# Side-chain swaps in a minibinder for a viral histone-like protein

The target was a viral histone-like protein from Burkholderiaceae, and the sequence used may represent a single domain.

Target sequence: MTKDELVALIAERTGASKARAASALEAVIDGLTTSIRRDGYAKIHRLCSFSLVKRAPRKGRNPRTGEVVPVPARRVVKIKPLQALRDAVER

Starting binder sequence: SSKKSRRERILEAAEEIMELGREYLEEIEENGGEVEEPDREALEKFAAAGVLLVFAEEEEEEEQ

Co-folded model of the target and the binder:
């Protein structure tokens, strides 16, 4: 389902205009992306949460020289489904 | 079929969208729910479901 199809579905079910539905969808997408990047956390109420998790640095090996080089800590996003999502998928 | 309230139709749409995102959630379970970057299409679905839930709460307030 494309973003345009999602907008149309929101407008159909809520009675909002497509313009209002698109604005709301874009605002939530932007808000999620910004909150994850800036705050390290975002939540869609009752559906899921997103957290930045730092993974520990480790030792790697330079394949050209054989030298052990540090692999820096990296950030990954952990996505946890919340109760409402689990109920929906079990139906 | 029986008539449903607008709130119920909105919640059904949210569930339908989340079912479309279910496969993505299952894929990431192998990695403990961790990804370097969330898939954009999955984010769009989660965001759309979130918008629908906010509208459903607005309908509930009007019904009360």
């Amino acid at each position: 389902m494309t973003k345009d199809e999602l907008v149309a579905l929101i407008a159909e079910r809520t009675g909002a205009s497509k313009a209002r539905a698109a604005s709301a969808l874009e605002a939530v997408i932007d808000g999620l992306t910004t909150s994850i990047r800036r705050d390290g956390y975002a939540k869609i109420h009752r559906l899921c949460s997103f957290s930045l998790v730092k993974r520990a640095p480790r030792k790697g090996r330079n394949p050209r020289t054989g030298e052990v080089v540090p692999v820096p800590a990296r950030r990954v996003v952990k996505i946890k489904p919340l109760q409402a999502l689990r109920d929906a998928v079990e139906r | 079929s029986s008539k449903k309230s607008r709130r119920e139709r909105i919640l059904e749409a949210a569930e339908e969208i989340m079912e479309l995102g279910r496969e993505y959630l299952e894929e990431i379970e192998e990695n403990g729910g961790e990804v370097e970057e969330p898939d954009r299409e999955a984010l769009e679905k989660f965001a759309a479901a979130g918008v629908l839930l906010v509208f459903a709460e607005e309908e509930e307030e009007e019904e009360q």

The site combined nonpolar residues from the target's helices (Leu6, Ile10, Val28, Leu85, Val89) and strands (Leu47, Phe50, Ile79, Pro81) with basic residues such as Lys3, Arg13 and Arg55. The 64-residue binder met it with two helices and a connecting loop, whose backbone formed hydrogen bonds with a target strand.

All structures and binding effects described here were computed, not measured. Each variant was made from, and compared with, the best design so far, called the parent sequence.

## E19L, I28W and F55H

In the presence of E19L, I28W and F55H, predicted binding was greatly diminished. Binder Trp28 kept the packing on target Ile79, added a hydrogen bond to its backbone and reached Pro81, but binder Gly33 lost its own backbone bond to Ile79. His55 retained target Thr14 while giving up Ala16 and Arg20, and Leu19 made no steady contact. The bulky indole may have disturbed the loop, although no swap was isolated. The starting design remained the parent.

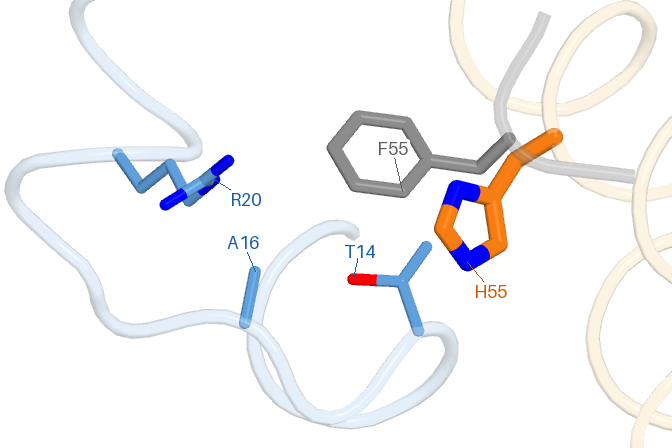
F55H beside target Thr14, Ala16 and Arg20, with the old side chain gray, the new one orange and target residues blue. Each close-up shows one of several predicted models, with close polar atoms joined by dashes; only those that persist from model to model count as bonds in the text.

## E36D

Once E36D was introduced, the modelled interaction persisted essentially unaltered. In the binder's loop, Glu36 had only grazed target Arg74, Val76 and Val77, whereas the shorter aspartate formed a salt bridge with Arg74. Ion pairs often gain little where water competes for both charges, which may explain the result. The swap was not kept.

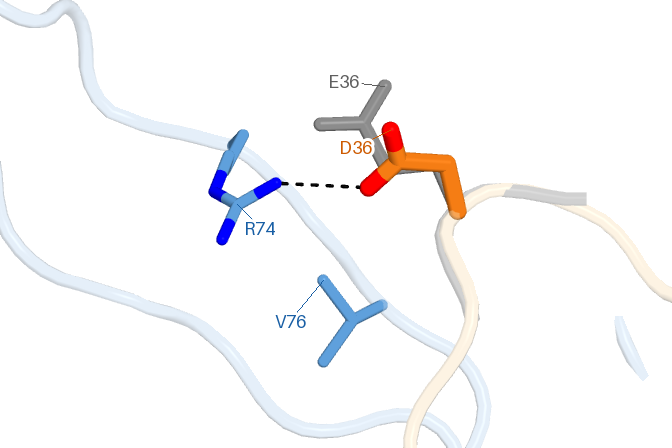
E36D beside target Arg74 and Val76.

## E16D, E36N and E44K

Incorporating E16D, E36N and E44K was predicted to reduce affinity sharply, and the binder could not be placed reliably. In the parent, Glu16 had paired with target Arg13, and Glu44 had packed against target Lys3 and Ile29. Shortening the first, putting a positive charge at the second and neutralizing Glu36 may all have worsened the fit to a basic surface. All three swaps were discarded.

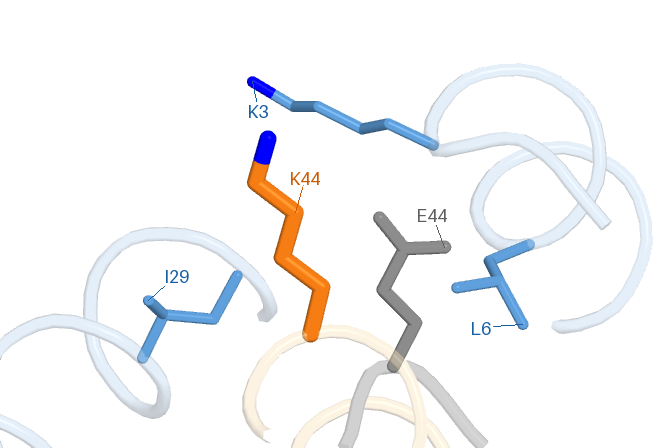
E44K beside target Lys3, Leu6 and Ile29.

## G21I

In the presence of G21I, predicted binding was enhanced. Gly21, in the binder's first helix, had made no steady contact, while isoleucine reached target Leu85. Nearby, binder Met18 gained target Ala88, though Phe55 lost some packing elsewhere. The new side chain probably filled a nonpolar gap, and replacing glycine may also have steadied the helix. This variant became the parent sequence.

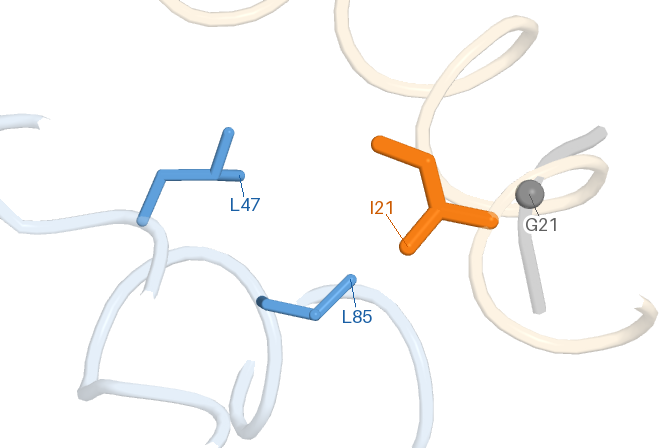
G21I beside target Leu47 and Leu85.

## E19R, R22W and F46M

Once E19R, R22W and F46M were introduced, the modelled interaction strengthened. Binder Arg22 had rested on target Val89 alone, whereas tryptophan spread across Pro81, Leu85 and Val89, a nonpolar patch suited to a broad ring. In the second helix, Met46 preserved phenylalanine's contacts with target Cys48, Phe50 and Ile79. Arg19 merely brushed target Ala88 and Val89. Trp22 offered the most visible explanation, but the gain belonged to the set, and all three swaps were carried forward.

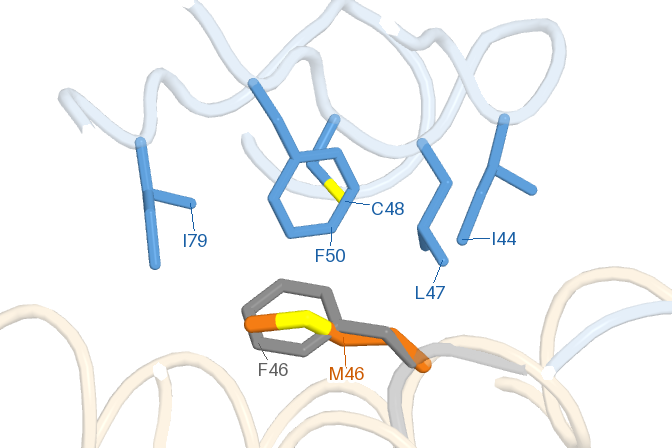
F46M among target Ile44, Leu47, Cys48, Phe50 and Ile79.

## M18R, R40K and L43M

Incorporating M18R, R40K and L43M lowered the predicted affinity. Binder Met18 had lain against target Leu47, Ala84, Leu85 and Ala88. Arginine kept only the leucines and brought its charge close to target Arg46. Lys40 avoided the old arginine's approach to target Lys3, and Met43 added target Leu32 to its Phe50 contact. Charge in a nonpolar patch plausibly outweighed those changes, and the parent sequence was retained.

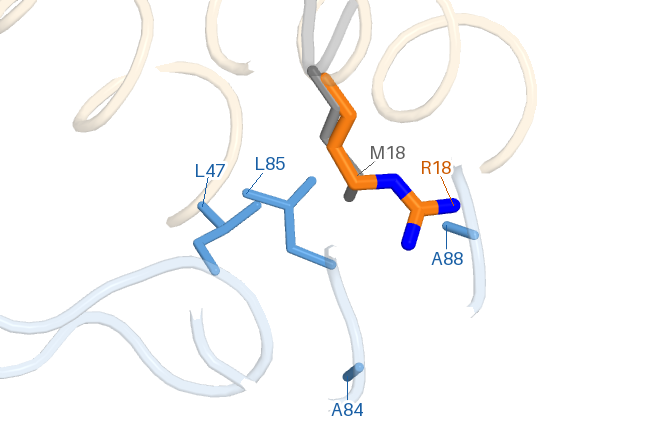
M18R beside target Leu47, Ala84, Leu85 and Ala88.

## A49Y and G50V

In the presence of A49Y and G50V, binding appeared enhanced in the prediction. Both swaps lay in the binder's second helix. Tyr49 packed against target Leu47, as alanine had, while Val50 engaged target Val28 where glycine had only skimmed Ile44 and Leu47. Binder Ile21 also gained target Leu47, as Met18 lost it. Fuller packing and a stiffer helix were both possible causes, and the pair entered the parent sequence together.

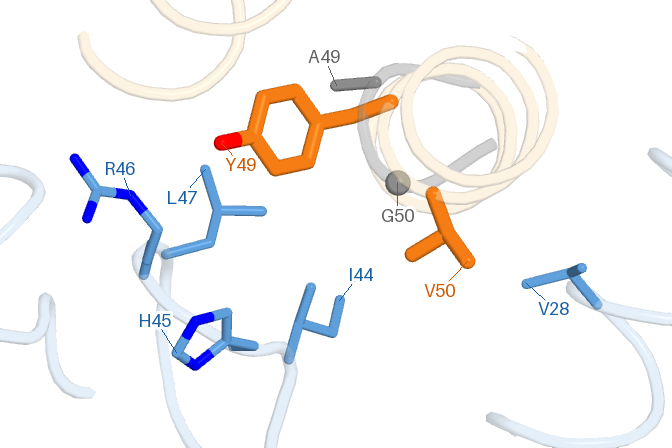
A49Y and G50V near target Val28, Ile44, His45, Arg46 and Leu47.

## V35M

Once V35M was introduced, the modelled interaction weakened. This binder loop residue kept its backbone hydrogen bond to target Val77, and its longer side chain now reached Ile79. However, binder Tyr24, Ile28 and Pro38 all lost contact with that same isoleucine. Methionine seemingly displaced its neighbors, a cost that a new salt bridge between binder Glu29 and target Arg86 did not repay. Valine was retained.

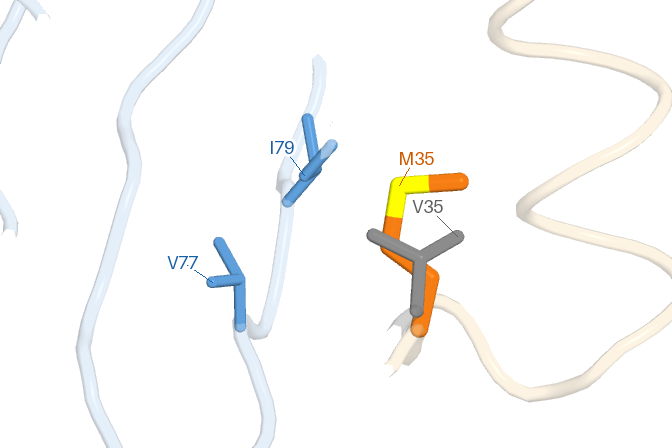
V35M beside target Val77 and Ile79.

## E23K, V54A and E59A

Incorporating E23K, V54A and E59A did not appreciably alter predicted affinity. None of these helical binder positions touched the target steadily before or after, which probably explains why even a charge reversal was tolerated. The parent sequence stayed as it was.

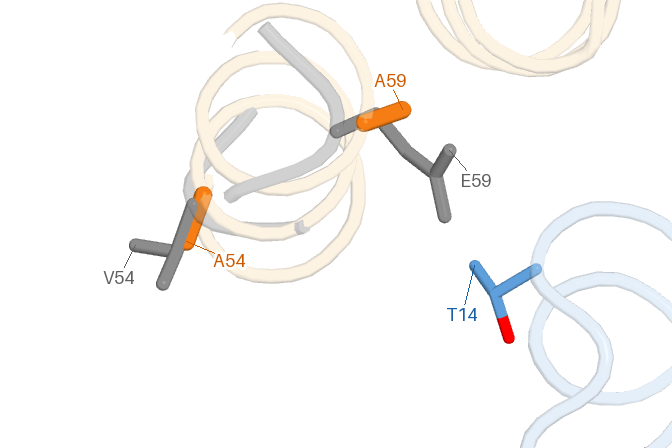
E59A and V54A shown with target Thr14.

## R9E and L53R

In the presence of R9E and L53R, predicted binding appeared unaffected. Binder position 9 bonded to target Arg13 through its backbone, so glutamate could preserve the link. Leu53 had lacked a steady partner, and Arg53 approached the like charge of target Arg46 without an evident net penalty. Neither swap was adopted.

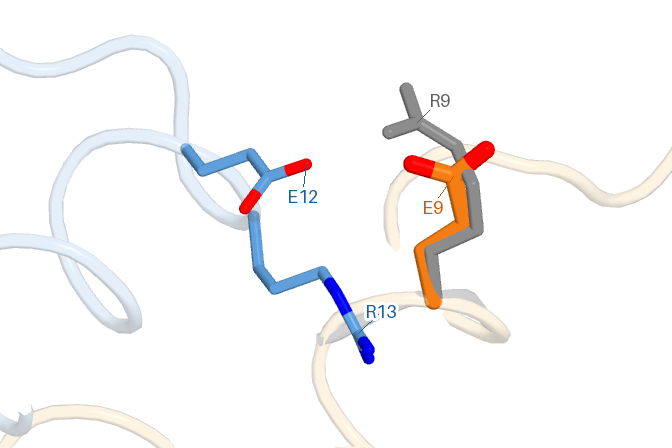
R9E beside target Glu12 and Arg13.

## A47G

Once A47G was introduced, the computed interaction remained about as strong. The methyl group of binder Ala47 had packed against target Val28 and Ile29, whereas glycine made only glancing contact with these and Leu25. That packing was apparently dispensable in this setting, although alanine stayed in the parent.

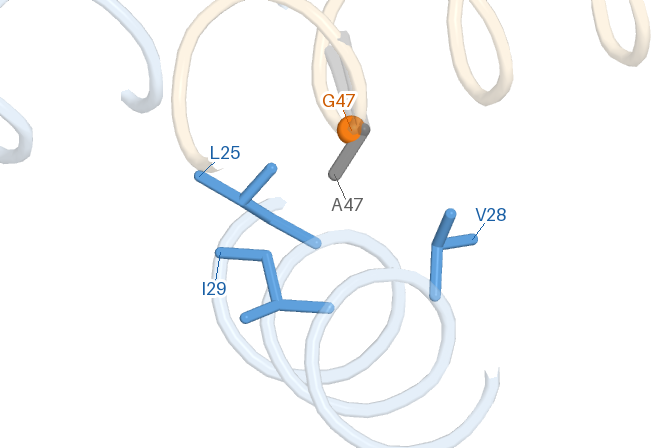
A47G beside target Leu25, Val28 and Ile29.

## W22I and K45L

Incorporating W22I and K45L was predicted to reduce affinity. Binder Trp22 had covered target Pro81, Leu85, Arg86 and Val89, but the smaller isoleucine reached only Leu85 and Val89. Leu45 touched target Leu6 just as lysine had. The reduced coverage at position 22 seemed the likelier cause, and the variant was set aside.

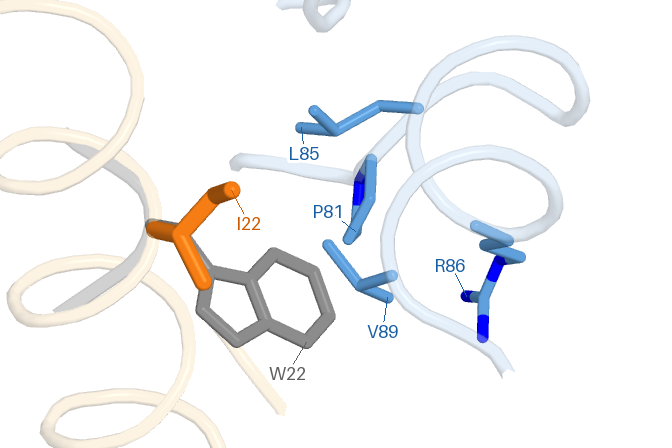
W22I beside target Pro81, Leu85, Arg86 and Val89.

## K45L

In the presence of K45L alone, predicted binding was essentially unchanged. Either leucine or the aliphatic stem of lysine could evidently serve against target Leu6. This result pointed to W22I as the source of the preceding loss, supporting the value of a broad ring at binder position 22. Lys45 was retained.

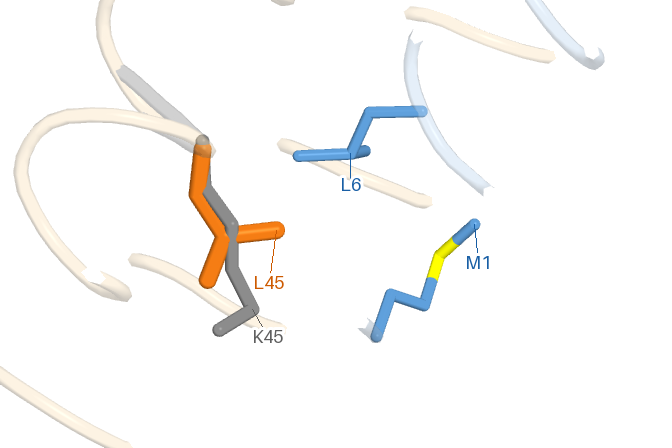
K45L beside target Met1 and Leu6.

## I28V, A47G and E59A

Once I28V, A47G and E59A were introduced, the modelled interaction weakened greatly, leaving no dependable bound arrangement. Binder Ile28 had packed against target Ile79, and valine is one carbon shorter. Because A47G had been tolerated alone and E59A in another combination, suspicion fell on I28V. However, small packing losses on both helices could also have compounded. The parent sequence stood.

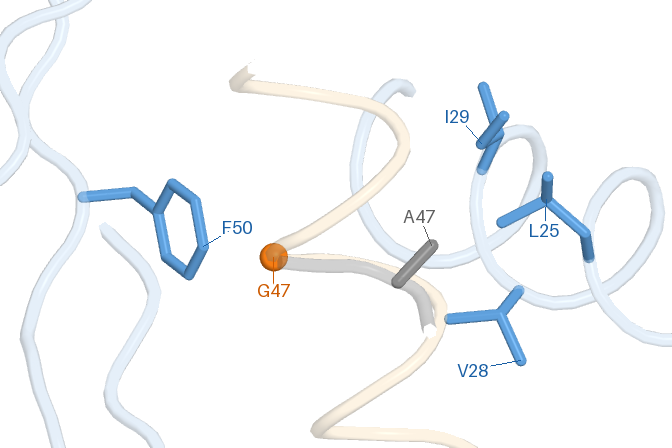
A47G among target Leu25, Val28, Ile29 and Phe50.

## R9E, E16I and D39S

Incorporating R9E, E16I and D39S left the expected affinity about the same. Binder Glu9 again kept the backbone bond to target Arg13. Glu16 only brushed that arginine in this parent, so little was lost when isoleucine made no lasting contact. Loop position 39 had no steady partner in either form. These swaps were not carried forward.

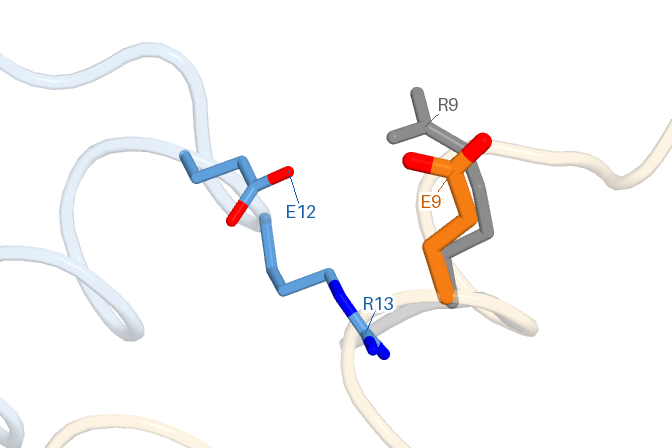
R9E shown with target Glu12 and Arg13.

## L53R

In the presence of L53R alone, modelled binding appeared unaffected. Binder Arg53 again lay near target Arg46, and binder Val50 again gained target Ile44. Solvent may have screened the repulsion, or the added packing may have offset it. Proximity of like charges was therefore not sufficient to predict a loss. Leucine was retained.

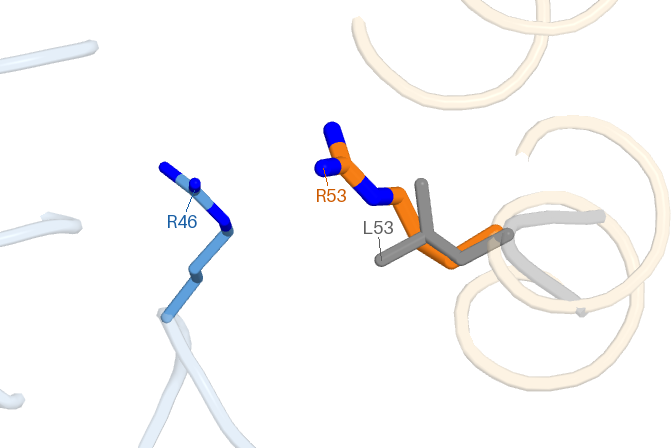
L53R beside target Arg46.

## L52A

Once L52A was introduced, the predicted interaction weakened severely, and no reliable complex emerged. Leu52, in the binder's second helix, had packed against target Ile10, which a methyl group probably could not reach. As a single swap, this result tied the loss directly to Leu52, which may have anchored the interface, supported the binder's fold, or both. The swap was rejected.

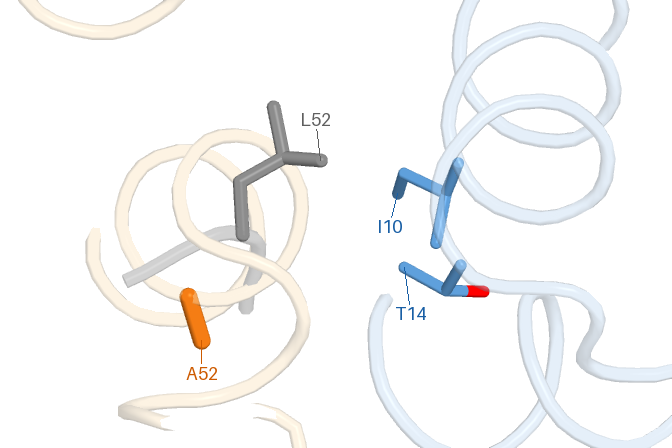
L52A, superimposed on the parent's pose, beside target Ile10 and Thr14.

## R6N, R9V and A48G

Incorporating R6N, R9V and A48G cut predicted affinity steeply and left the binder's position uncertain. Binder Arg6 had packed against target Thr14 and bonded to its backbone, Arg9 had made the backbone link to target Arg13, and Ala48 had touched target Leu6. Asparagine has less reach than arginine, and valine and glycine favor helices less than the residues they replaced. Any of these effects could have contributed, and none of the swaps was kept.

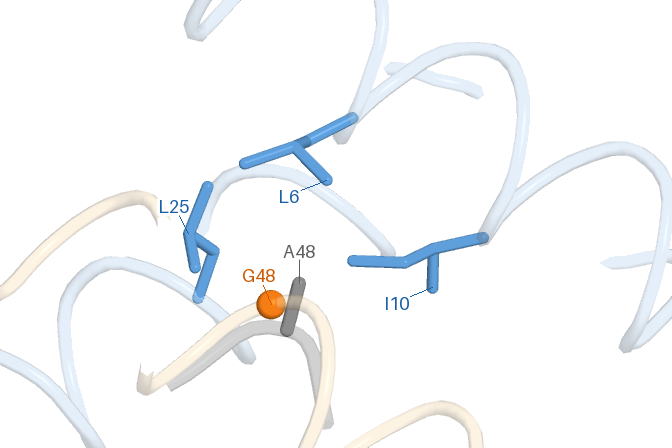
A48G beside target Leu6, Ile10 and Leu25.

## The resulting design

The best design carried E19R, G21I, R22W, F46M, A49Y and G50V. It was predicted to bind far better than the starting design, with a confidently modelled interface.

Final binder sequence: SSKKSRRERILEAAEEIMRLIWEYLEEIEENGGEVEEPDREALEKMAAYVVLLVFAEEEEEEEQ

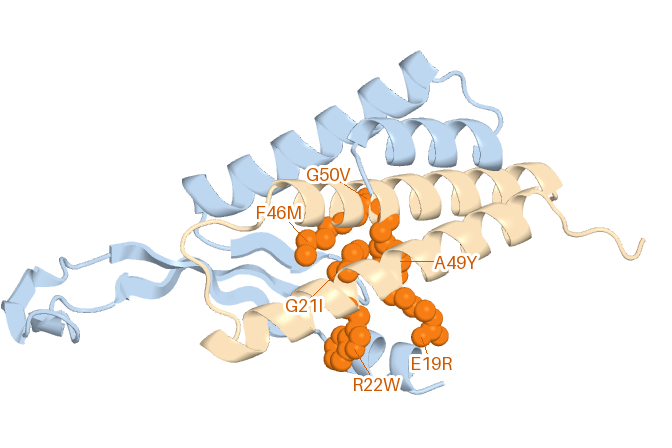
The whole final complex, with the target pale blue, the binder pale orange and side chains that differ from the start as orange spheres.

## What the target wants from a binder

The predictions favored nonpolar coverage from both binder helices. On the first, this meant isoleucine at 21 near target Leu47 and Leu85, tryptophan at 22 across target Pro81 to Val89, and probably an uncharged residue at 18. On the second, it meant leucine at 52 against target Ile10. Met46 against target Phe50, Tyr49 against Leu47 and Val50 against Val28 were also favored, though only tested in combinations.

The favored binder loop kept backbone bonds from Gly33 and Val35 to target Ile79 and Val77, with a compact valine at 35 leaving room for Tyr24, Ile28 and Pro38. Binder positions 23, 45, 53, 54 and 59 tolerated the swaps tried in at least one variant, and an added salt bridge at 36 brought no clear gain.

The predictions argued most directly against truncating binder Leu52, shrinking Trp22 or lengthening Val35. With less certainty, because the swaps came in groups, they also discouraged resizing Ile28, placing positive charge at 18 or 44, and trimming Arg6 or Ala48.